# Editing an antibody against a DUF1027 domain-containing protein

The target, a DUF1027 domain-containing protein from Mollicutes: MIEIGNKKFEIVKDYRDGFDEEVFTKKYTGTLDKYNVIVGDISSNLLRLKGFTTKGNKRSSKHVNAIPDYLNEACNYNCPYFIVKRVSD

The starting antibody Fv, with heavy (HC) and light (LC) chains each numbered sequentially: VH: EVQLVESGGGLVQPGGSLRLSCAASGFTLTVQEYHWVRQAPGKGLEWVAYIFADIEITSYADSVKGRFTISADTSKNTAYLQMNSLRAEDTAVYYCARANHNSGEKSDSPFIDPMHYWGQGTLVTVSS VL: DIQMTQSPSSLSASVGDRVTITCRASQSIYNELAWYQQKPGKAPKLLIYSASTLQSGVPSRFSGSRSGTDFTLTISSLQPEDFATYYCQQNLEAPLTFGQGTKVEIK

Backbone model:
Amino acid sequence: MIEIGNKKFEIVKDYRDGFDEEVFTKKYTGTLDKYNVIVGDISSNLLRLKGFTTKGNKRSSKHVNAIPDYLNEACNYNCPYFIVKRVSD
Amino acid sequence: EVQLVESGGGLVQPGGSLRLSCAASGFTLTVQEYHWVRQAPGKGLEWVAYIFADIEITSYADSVKGRFTISADTSKNTAYLQMNSLRAEDTAVYYCARANHNSGEKSDSPFIDPMHYWGQGTLVTVSS
Amino acid sequence: DIQMTQSPSSLSASVGDRVTITCRASQSIYNELAWYQQKPGKAPKLLIYSASTLQSGVPSRFSGSRSGTDFTLTISSLQPEDFATYYCQQNLEAPLTFGQGTKVEIK
């Protein structure tokens, strides 16, 4: 269970030790508040966060169905990454 | 102890519909990733669909896109396959399979895990 | 899409024989390959994942190896319960794809 303010997150995937709570908390910005799934990847030796939603148009680049393609493009094999979901309000 | 049980198979006419269920029990796993895999009589295995239920990611084989819909109810530990516009070539035993990982666990596997657990299968026959 | 070409399609062997089954990927899949065993009328059973990691409860006579895009399942000393059909599968990316299967029969 990860907390940022009143927001709580659960790790659903942590590939090759991609997740670090201090780094995640530091990189988190309010622009991610509207998303309920967050992907982090370390493809350029820096953590990058990208938000996704389970709602709306399933063909949108912001929908969770875009995550596999995003990871293929952004995260080469063995690139550490993680996926967290927001679990409570 | 751990068990996957498929149901909902049967005989249906071309163009018809069926809904398959996969009930999971005895699992202590917190993450719910399901696959449907089918096997036509005397043939090999063909992957059909995938759902990462916790974050609602879905993916389909080209042969079923637009006709089949995978879904899950995580509170019931159950996955579903809605099959519409059925064709004779959809005749097969349909297996449900599940990945073996938990939330918060470190993983050396990429995004899609292998199929650790399998049900016994349910037969779908599409014939006039 | 990644195609998996499995060979041979069938083989005949005696108890105690060393059996080798080969699977070739159409592109690099790194170590993301699994081997399954299926007996008639039964669901498949996972034997090996990550190309060479033995699934819990699987006998040590089963082993897997990789050379580039070529993958091998070896049974070092075939037992009566090993007569079955074997499938490889890549799990690098969707659509997940299986090899055509190799039926291992009693000689």

All structures and effects described here are predictions from a structural model, unverified by experiment.

## CDR-H3 and its surroundings

If HC Glu105 to Pro were built, would it be expected to outbind the starting design? Most likely, yes, and it becomes the running best. The glutamate only grazes target Asp14, whereas proline lies against Ile11, Val12 and Lys13 and forms a backbone-to-backbone hydrogen bond with Asp14. HC Glu33 also gains a salt bridge to target Lys13, though a couple of contacts elsewhere lapse. The rigid ring may hold the loop against this target strand.

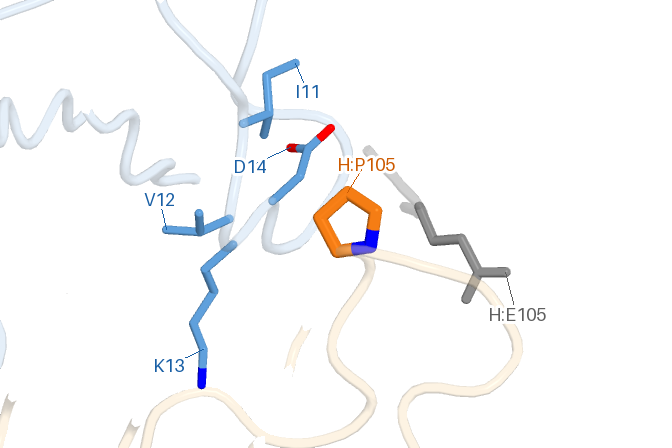
HC Glu105 to Pro beside target Ile11 through Asp14, with the old side chain gray, the new one orange and the target blue. In every panel, a dashed line is a polar contact in that particular model; the discussion ignores those that don't recur across predictions.

Is HC Lys106 to Tyr predicted to help or hurt binding? It hurts badly and is dropped. Lysine forms a salt bridge with target Asp17, while tyrosine merely brushes Asp14. The antibody shifts, losing the bridge from HC Glu33 to target Lys13 as well. This acidic patch appears to need a positive partner.

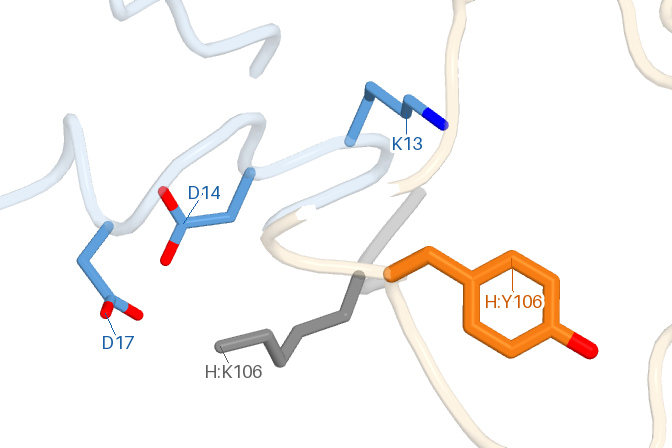
HC Lys106 to Tyr with target Lys13, Asp14 and Asp17.

Could one order HC Ser109 to Asp with LC Asn31 to Met and expect to keep binding? No, binding likely drops sharply, so neither edit is kept. The serine sits lightly against target Tyr15 and Tyr81, and the asparagine against Tyr77. With both replaced, the model cannot place the antibody reliably. Such faint contacts do not explain the loss, and neither edit can be blamed alone.

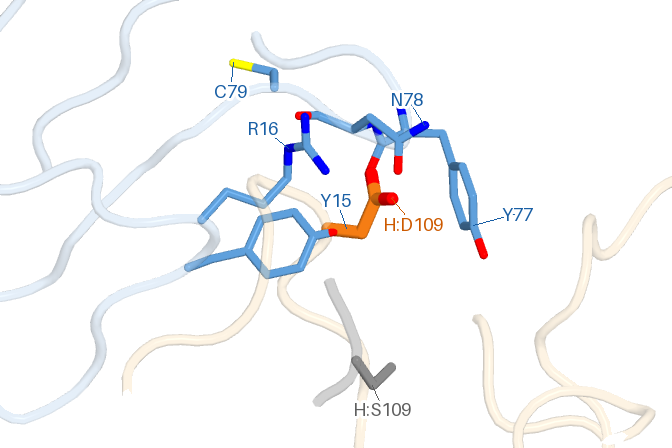
HC Ser109 to Asp, laid onto the earlier pose, near target Tyr15, Arg16 and Tyr77 through Cys79.

## Contacts with target Asn65, Tyr77 and Val12

Which way does predicted binding move with HC Thr58 to Pro? Steeply downward, and threonine stays. This CDR-H2 residue hydrogen-bonds to target Asn65 through its backbone. Proline hardly reaches Asn65, and the antibody changes position. With a restricted backbone and no amide hydrogen, proline probably cannot support that bond.

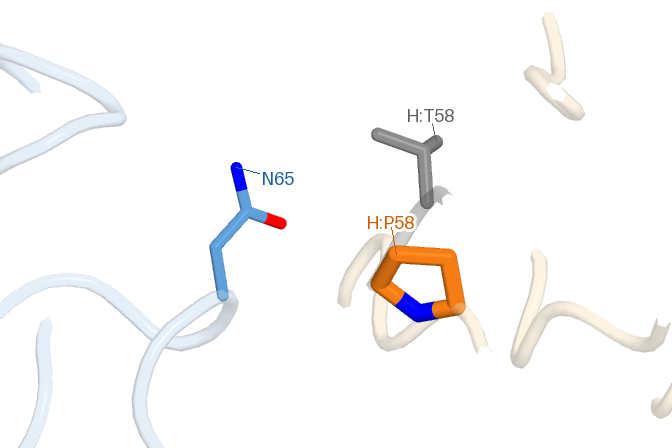
HC Thr58 to Pro next to target Asn65.

After LC Glu32 to Met, in CDR-L1, how well should the antibody bind? Probably about as well as before, leaving the running best unchanged. Glutamate both rests against target Tyr77 and hydrogen-bonds to it. Methionine keeps only the packing, but neighbouring LC Asn31 picks up a hydrogen bond to Tyr77, which may compensate.

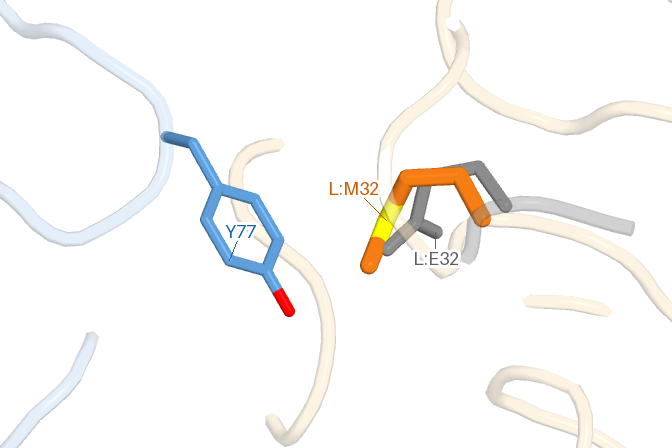
LC Glu32 to Met beside target Tyr77.

Would HC Pro105 to Ser be expected to beat the running best? Probably not; it falls short, and proline remains. Serine preserves the packing on target Ile11, Val12 and Lys13 and the backbone bond with Asp14, although HC Asp54 loses touch with Val12. Such similar contacts suggest that proline's advantage lies partly in stiffening the loop.

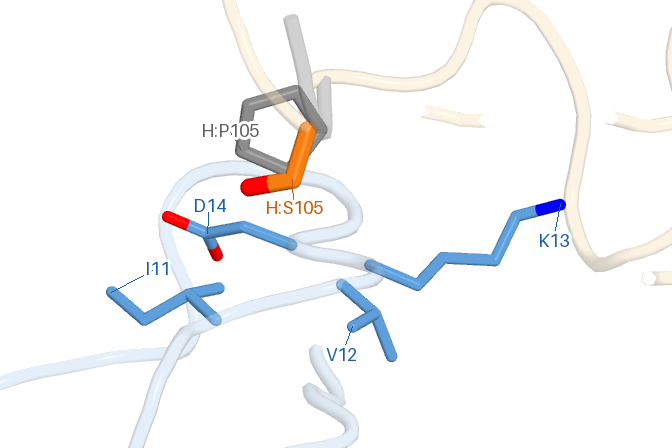
HC Pro105 to Ser along target Ile11 through Asp14.

Does the model have HC Asp54 to Gln helping or hurting binding? Neither, so aspartate stays. Both versions of this CDR-H2 residue lean on target Val12 and hydrogen-bond to Lys85 through the backbone. Neither contact requires a negative charge, which may be why the swap is tolerated.

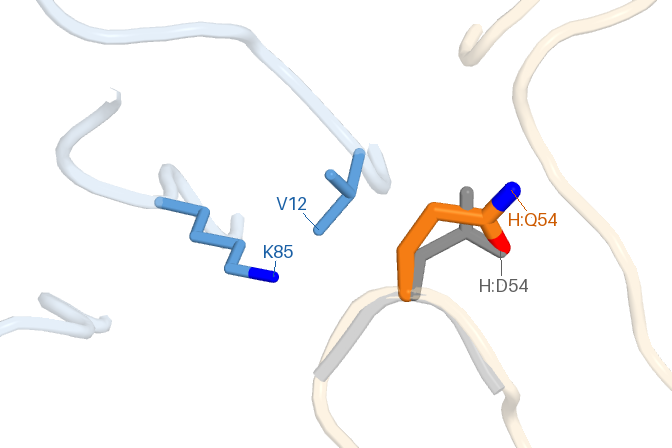
HC Asp54 to Gln with target Val12 and Lys85.

## Around target Tyr15 and Tyr77

Could HC Pro110 to Arg be ordered with no expected loss of binding? Yes, binding should improve greatly, and this becomes the running best. Proline, in CDR-H3, packs against target Tyr15 and Tyr77, with a backbone hydrogen bond to Tyr81. Arginine keeps all this, adds packing on Leu71 and hydrogen-bonds to the backbone of Leu71 and Cys75. LC Leu92 also settles against target Tyr77. Arginine seems well suited here: its long stem can lie along the aromatic rings while its tip reaches carbonyls near the end of a helix.

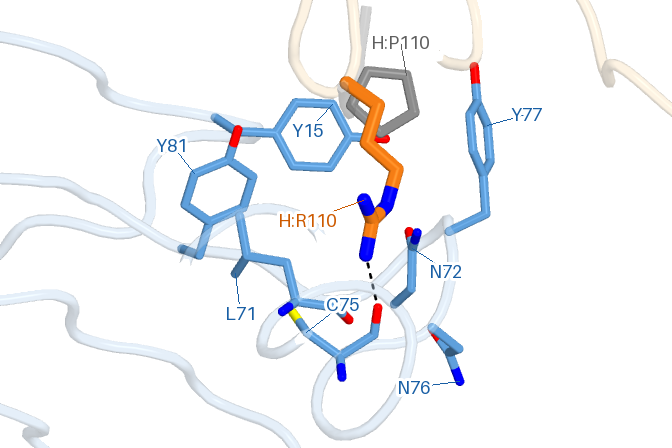
HC Pro110 to Arg among target Tyr15, Leu71, Asn72, Cys75, Tyr77 and Tyr81.

In which direction does HC Arg110 to Leu take predicted binding? Far downward, so arginine is retained. Leucine still meets target Tyr15, Tyr77 and Tyr81, much as proline does. It loses the contacts with Leu71 and Cys75, and LC Leu92 parts from target Tyr77. Hydrophobic packing alone thus seems a poor substitute for arginine's reach and hydrogen bonds.

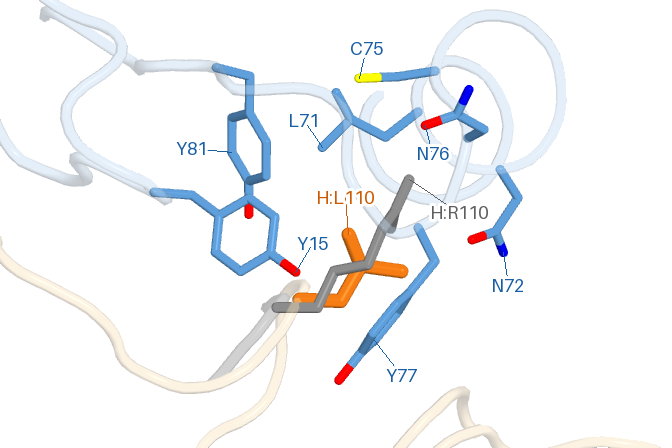
HC Arg110 to Leu among target Tyr15, Leu71, Asn72, Cys75, Tyr77 and Tyr81.

How well is the antibody expected to bind after LC Asn31 to Ser? Much as before, and the edit is not carried forward. Both small polar residues only skim target Tyr77, so there seems little to gain or lose.

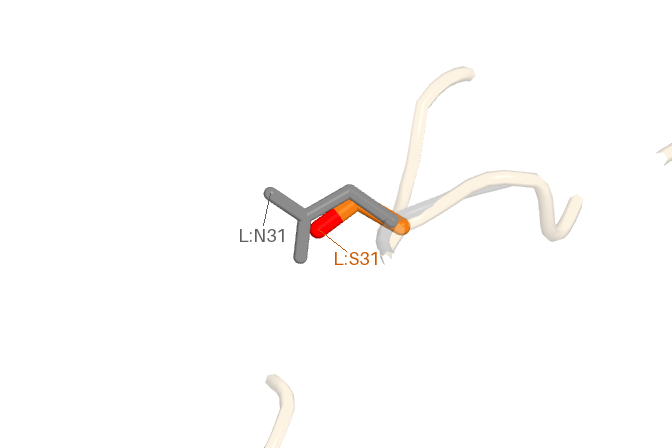
LC Asn31 to Ser, with no target residue close enough to be drawn.

If LC Tyr30 to Phe were made, would its predicted binding beat the running best? Probably not; they come out even, and tyrosine stays. Either ring rests on target Tyr77 from CDR-L1, suggesting that the hydroxyl contributes little.

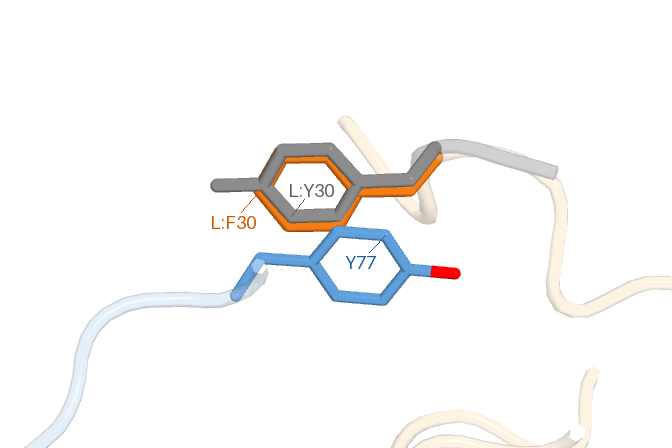
LC Tyr30 to Phe against target Tyr77.

## CDR-H2 and the target's helix and strands

Do HC Ile57 to Leu and HC Ser103 to Arg together help or hurt predicted binding? They help, and both join the running best. Isoleucine touches target Val64 and Ile67, and leucine extends that coverage to Asn65 and Pro68. Position 103, in CDR-H3, has no lasting target contact before or after. Elsewhere, HC Thr58 adds a hydrogen bond to target Asn65, HC Lys106 a salt bridge to Asp14, and HC Phe111 packing on Ile67. A closer fit to the helix is plausible, but this step cannot divide the credit between the edits.

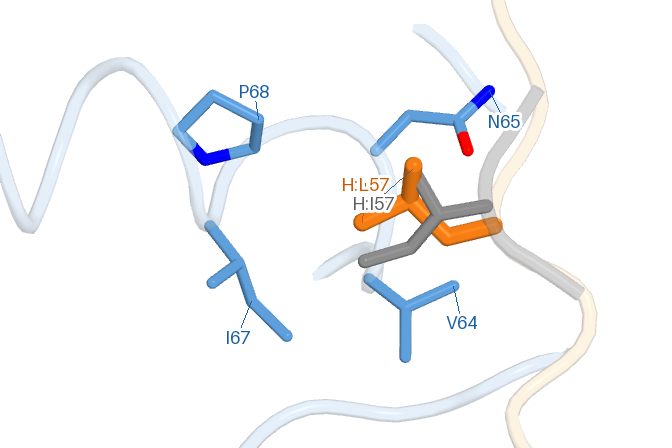
HC Ile57 to Leu against target Val64, Asn65, Ile67 and Pro68.

Is HC Leu57 to Arg safe to order, as far as predicted binding goes? Yes, binding should hold steady, though leucine stays in the running best. Arginine keeps target Val64, Asn65 and Pro68 but gives up Ile67. Target Lys13 loses its bridge to HC Glu33 while gaining some CDR-H3 contacts. Arginine's hydrocarbon stem probably stands in for much of leucine's surface.

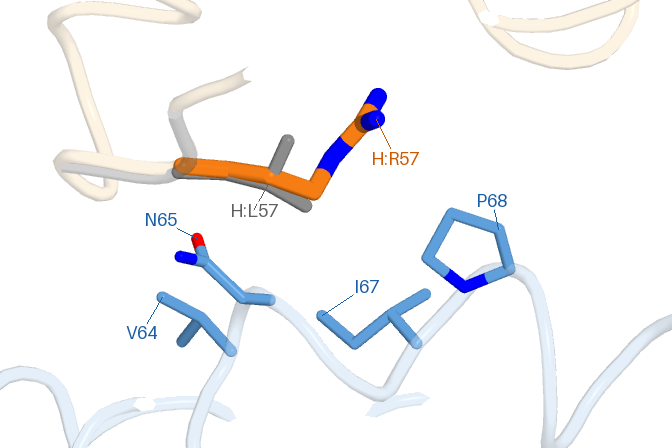
HC Leu57 to Arg against target Val64, Asn65, Ile67 and Pro68.

Where does predicted binding go with HC Ile55 to Glu? Sharply down, and the edit is discarded. Isoleucine nestles against target Val37 and Ile83, while with glutamate the model finds no dependable arrangement of the complex. Burying a charge on this hydrophobic patch is the likely problem.

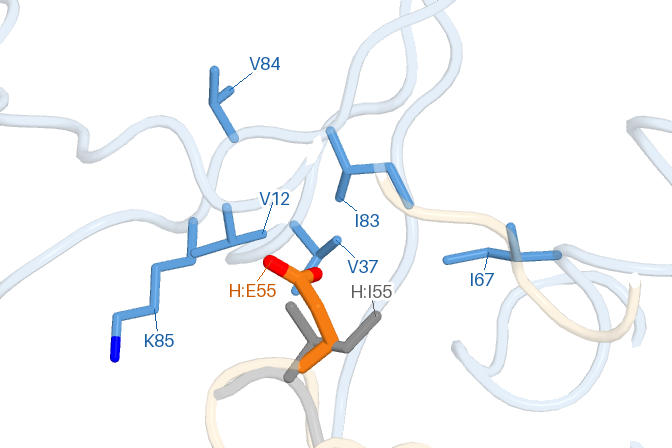
HC Ile55 to Glu, laid onto the earlier pose, near target Val12, Val37, Ile67, Ile83 and Lys85.

After HC Glu56 to Leu and LC Tyr30 to Val, how well should the antibody bind? Probably about equally well, and neither edit is adopted. Glutamate packs on target Thr54, whereas leucine makes only glancing contact with Thr54, Val64 and Asn65. Valine still rests on target Tyr77, and HC Asp54 gains a salt bridge to Lys85. Both positions look tolerant, although opposing effects could be cancelling.

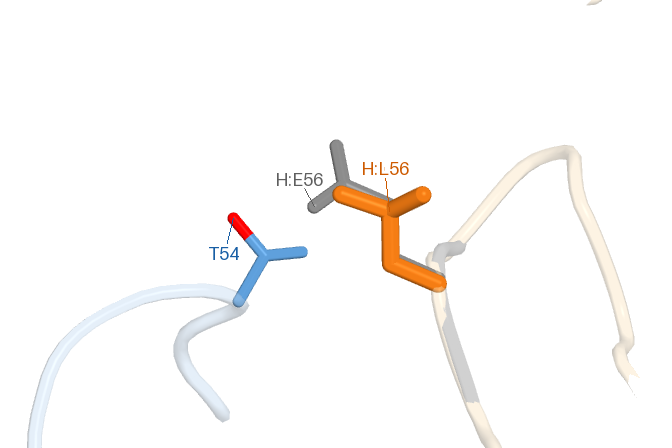
HC Glu56 to Leu beside target Thr54.

Would HC Phe52 to His with HC Thr58 to Ile be expected to outbind the running best? Probably not; the pair falls short and is set aside. Phenylalanine covers target Val12 and Lys13, histidine only Val12. Isoleucine keeps the backbone bond to target Asn65 but lacks threonine's hydroxyl and its extra hydrogen bond. HC Glu33 also loses target Lys13, and HC Leu57 loses Val64, while HC Asp54 gains a bridge to Lys85. Either edit, or both, could be responsible.

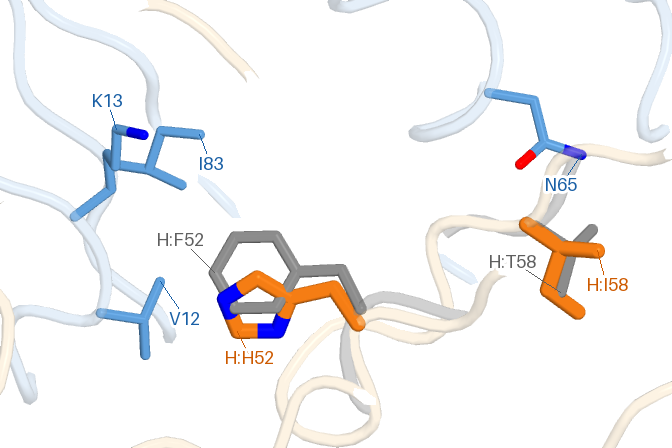
HC Phe52 to His and HC Thr58 to Ile with target Val12, Lys13, Asn65 and Ile83.

## What this target wants

The best design overall carries four HC edits: Ile57 to Leu, Ser103 to Arg, Glu105 to Pro and Pro110 to Arg. It is predicted to bind far better than the start, with a confidently modelled interface.

Its sequence: VH: EVQLVESGGGLVQPGGSLRLSCAASGFTLTVQEYHWVRQAPGKGLEWVAYIFADIELTSYADSVKGRFTISADTSKNTAYLQMNSLRAEDTAVYYCARANHNRGPKSDSRFIDPMHYWGQGTLVTVSS VL: DIQMTQSPSSLSASVGDRVTITCRASQSIYNELAWYQQKPGKAPKLLIYSASTLQSGVPSRFSGSRSGTDFTLTISSLQPEDFATYYCQQNLEAPLTFGQGTKVEIK

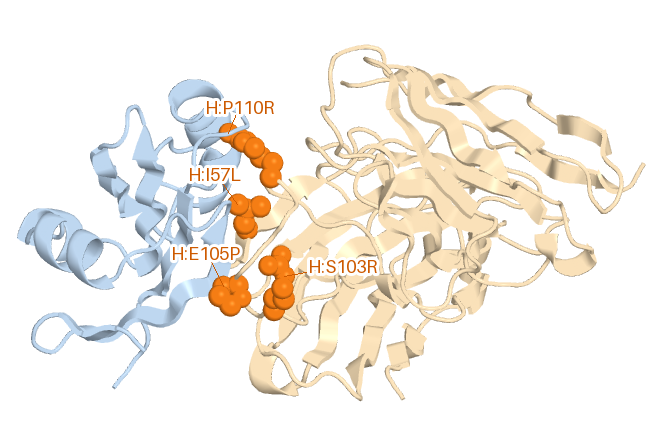
The final complex, with the target pale blue, the antibody pale orange and the changed side chains as orange spheres.

In CDR-H3, the predictions favor a rigid proline at HC 105 along target Ile11 through Asp14, and a positive side chain at HC 106 for Asp14 and Asp17. At HC 110 they favor arginine, packing on target Tyr15 and Tyr77 while bonding to the backbone of Leu71 and Cys75.

In CDR-H2, they favor a hydrophobic residue at HC 55 for target Val37 and Ile83, and a side chain at HC 57 that covers the helix around Val64 and Pro68. HC Phe52 and Thr58 are best kept together. HC 54 and the LC residues near target Tyr77 appear more forgiving.

The predictions argue against a negative charge at HC 55, proline at HC 58, tyrosine at HC 106, a purely hydrophobic residue at HC 110, and aspartate at HC 109 combined with methionine at LC 31.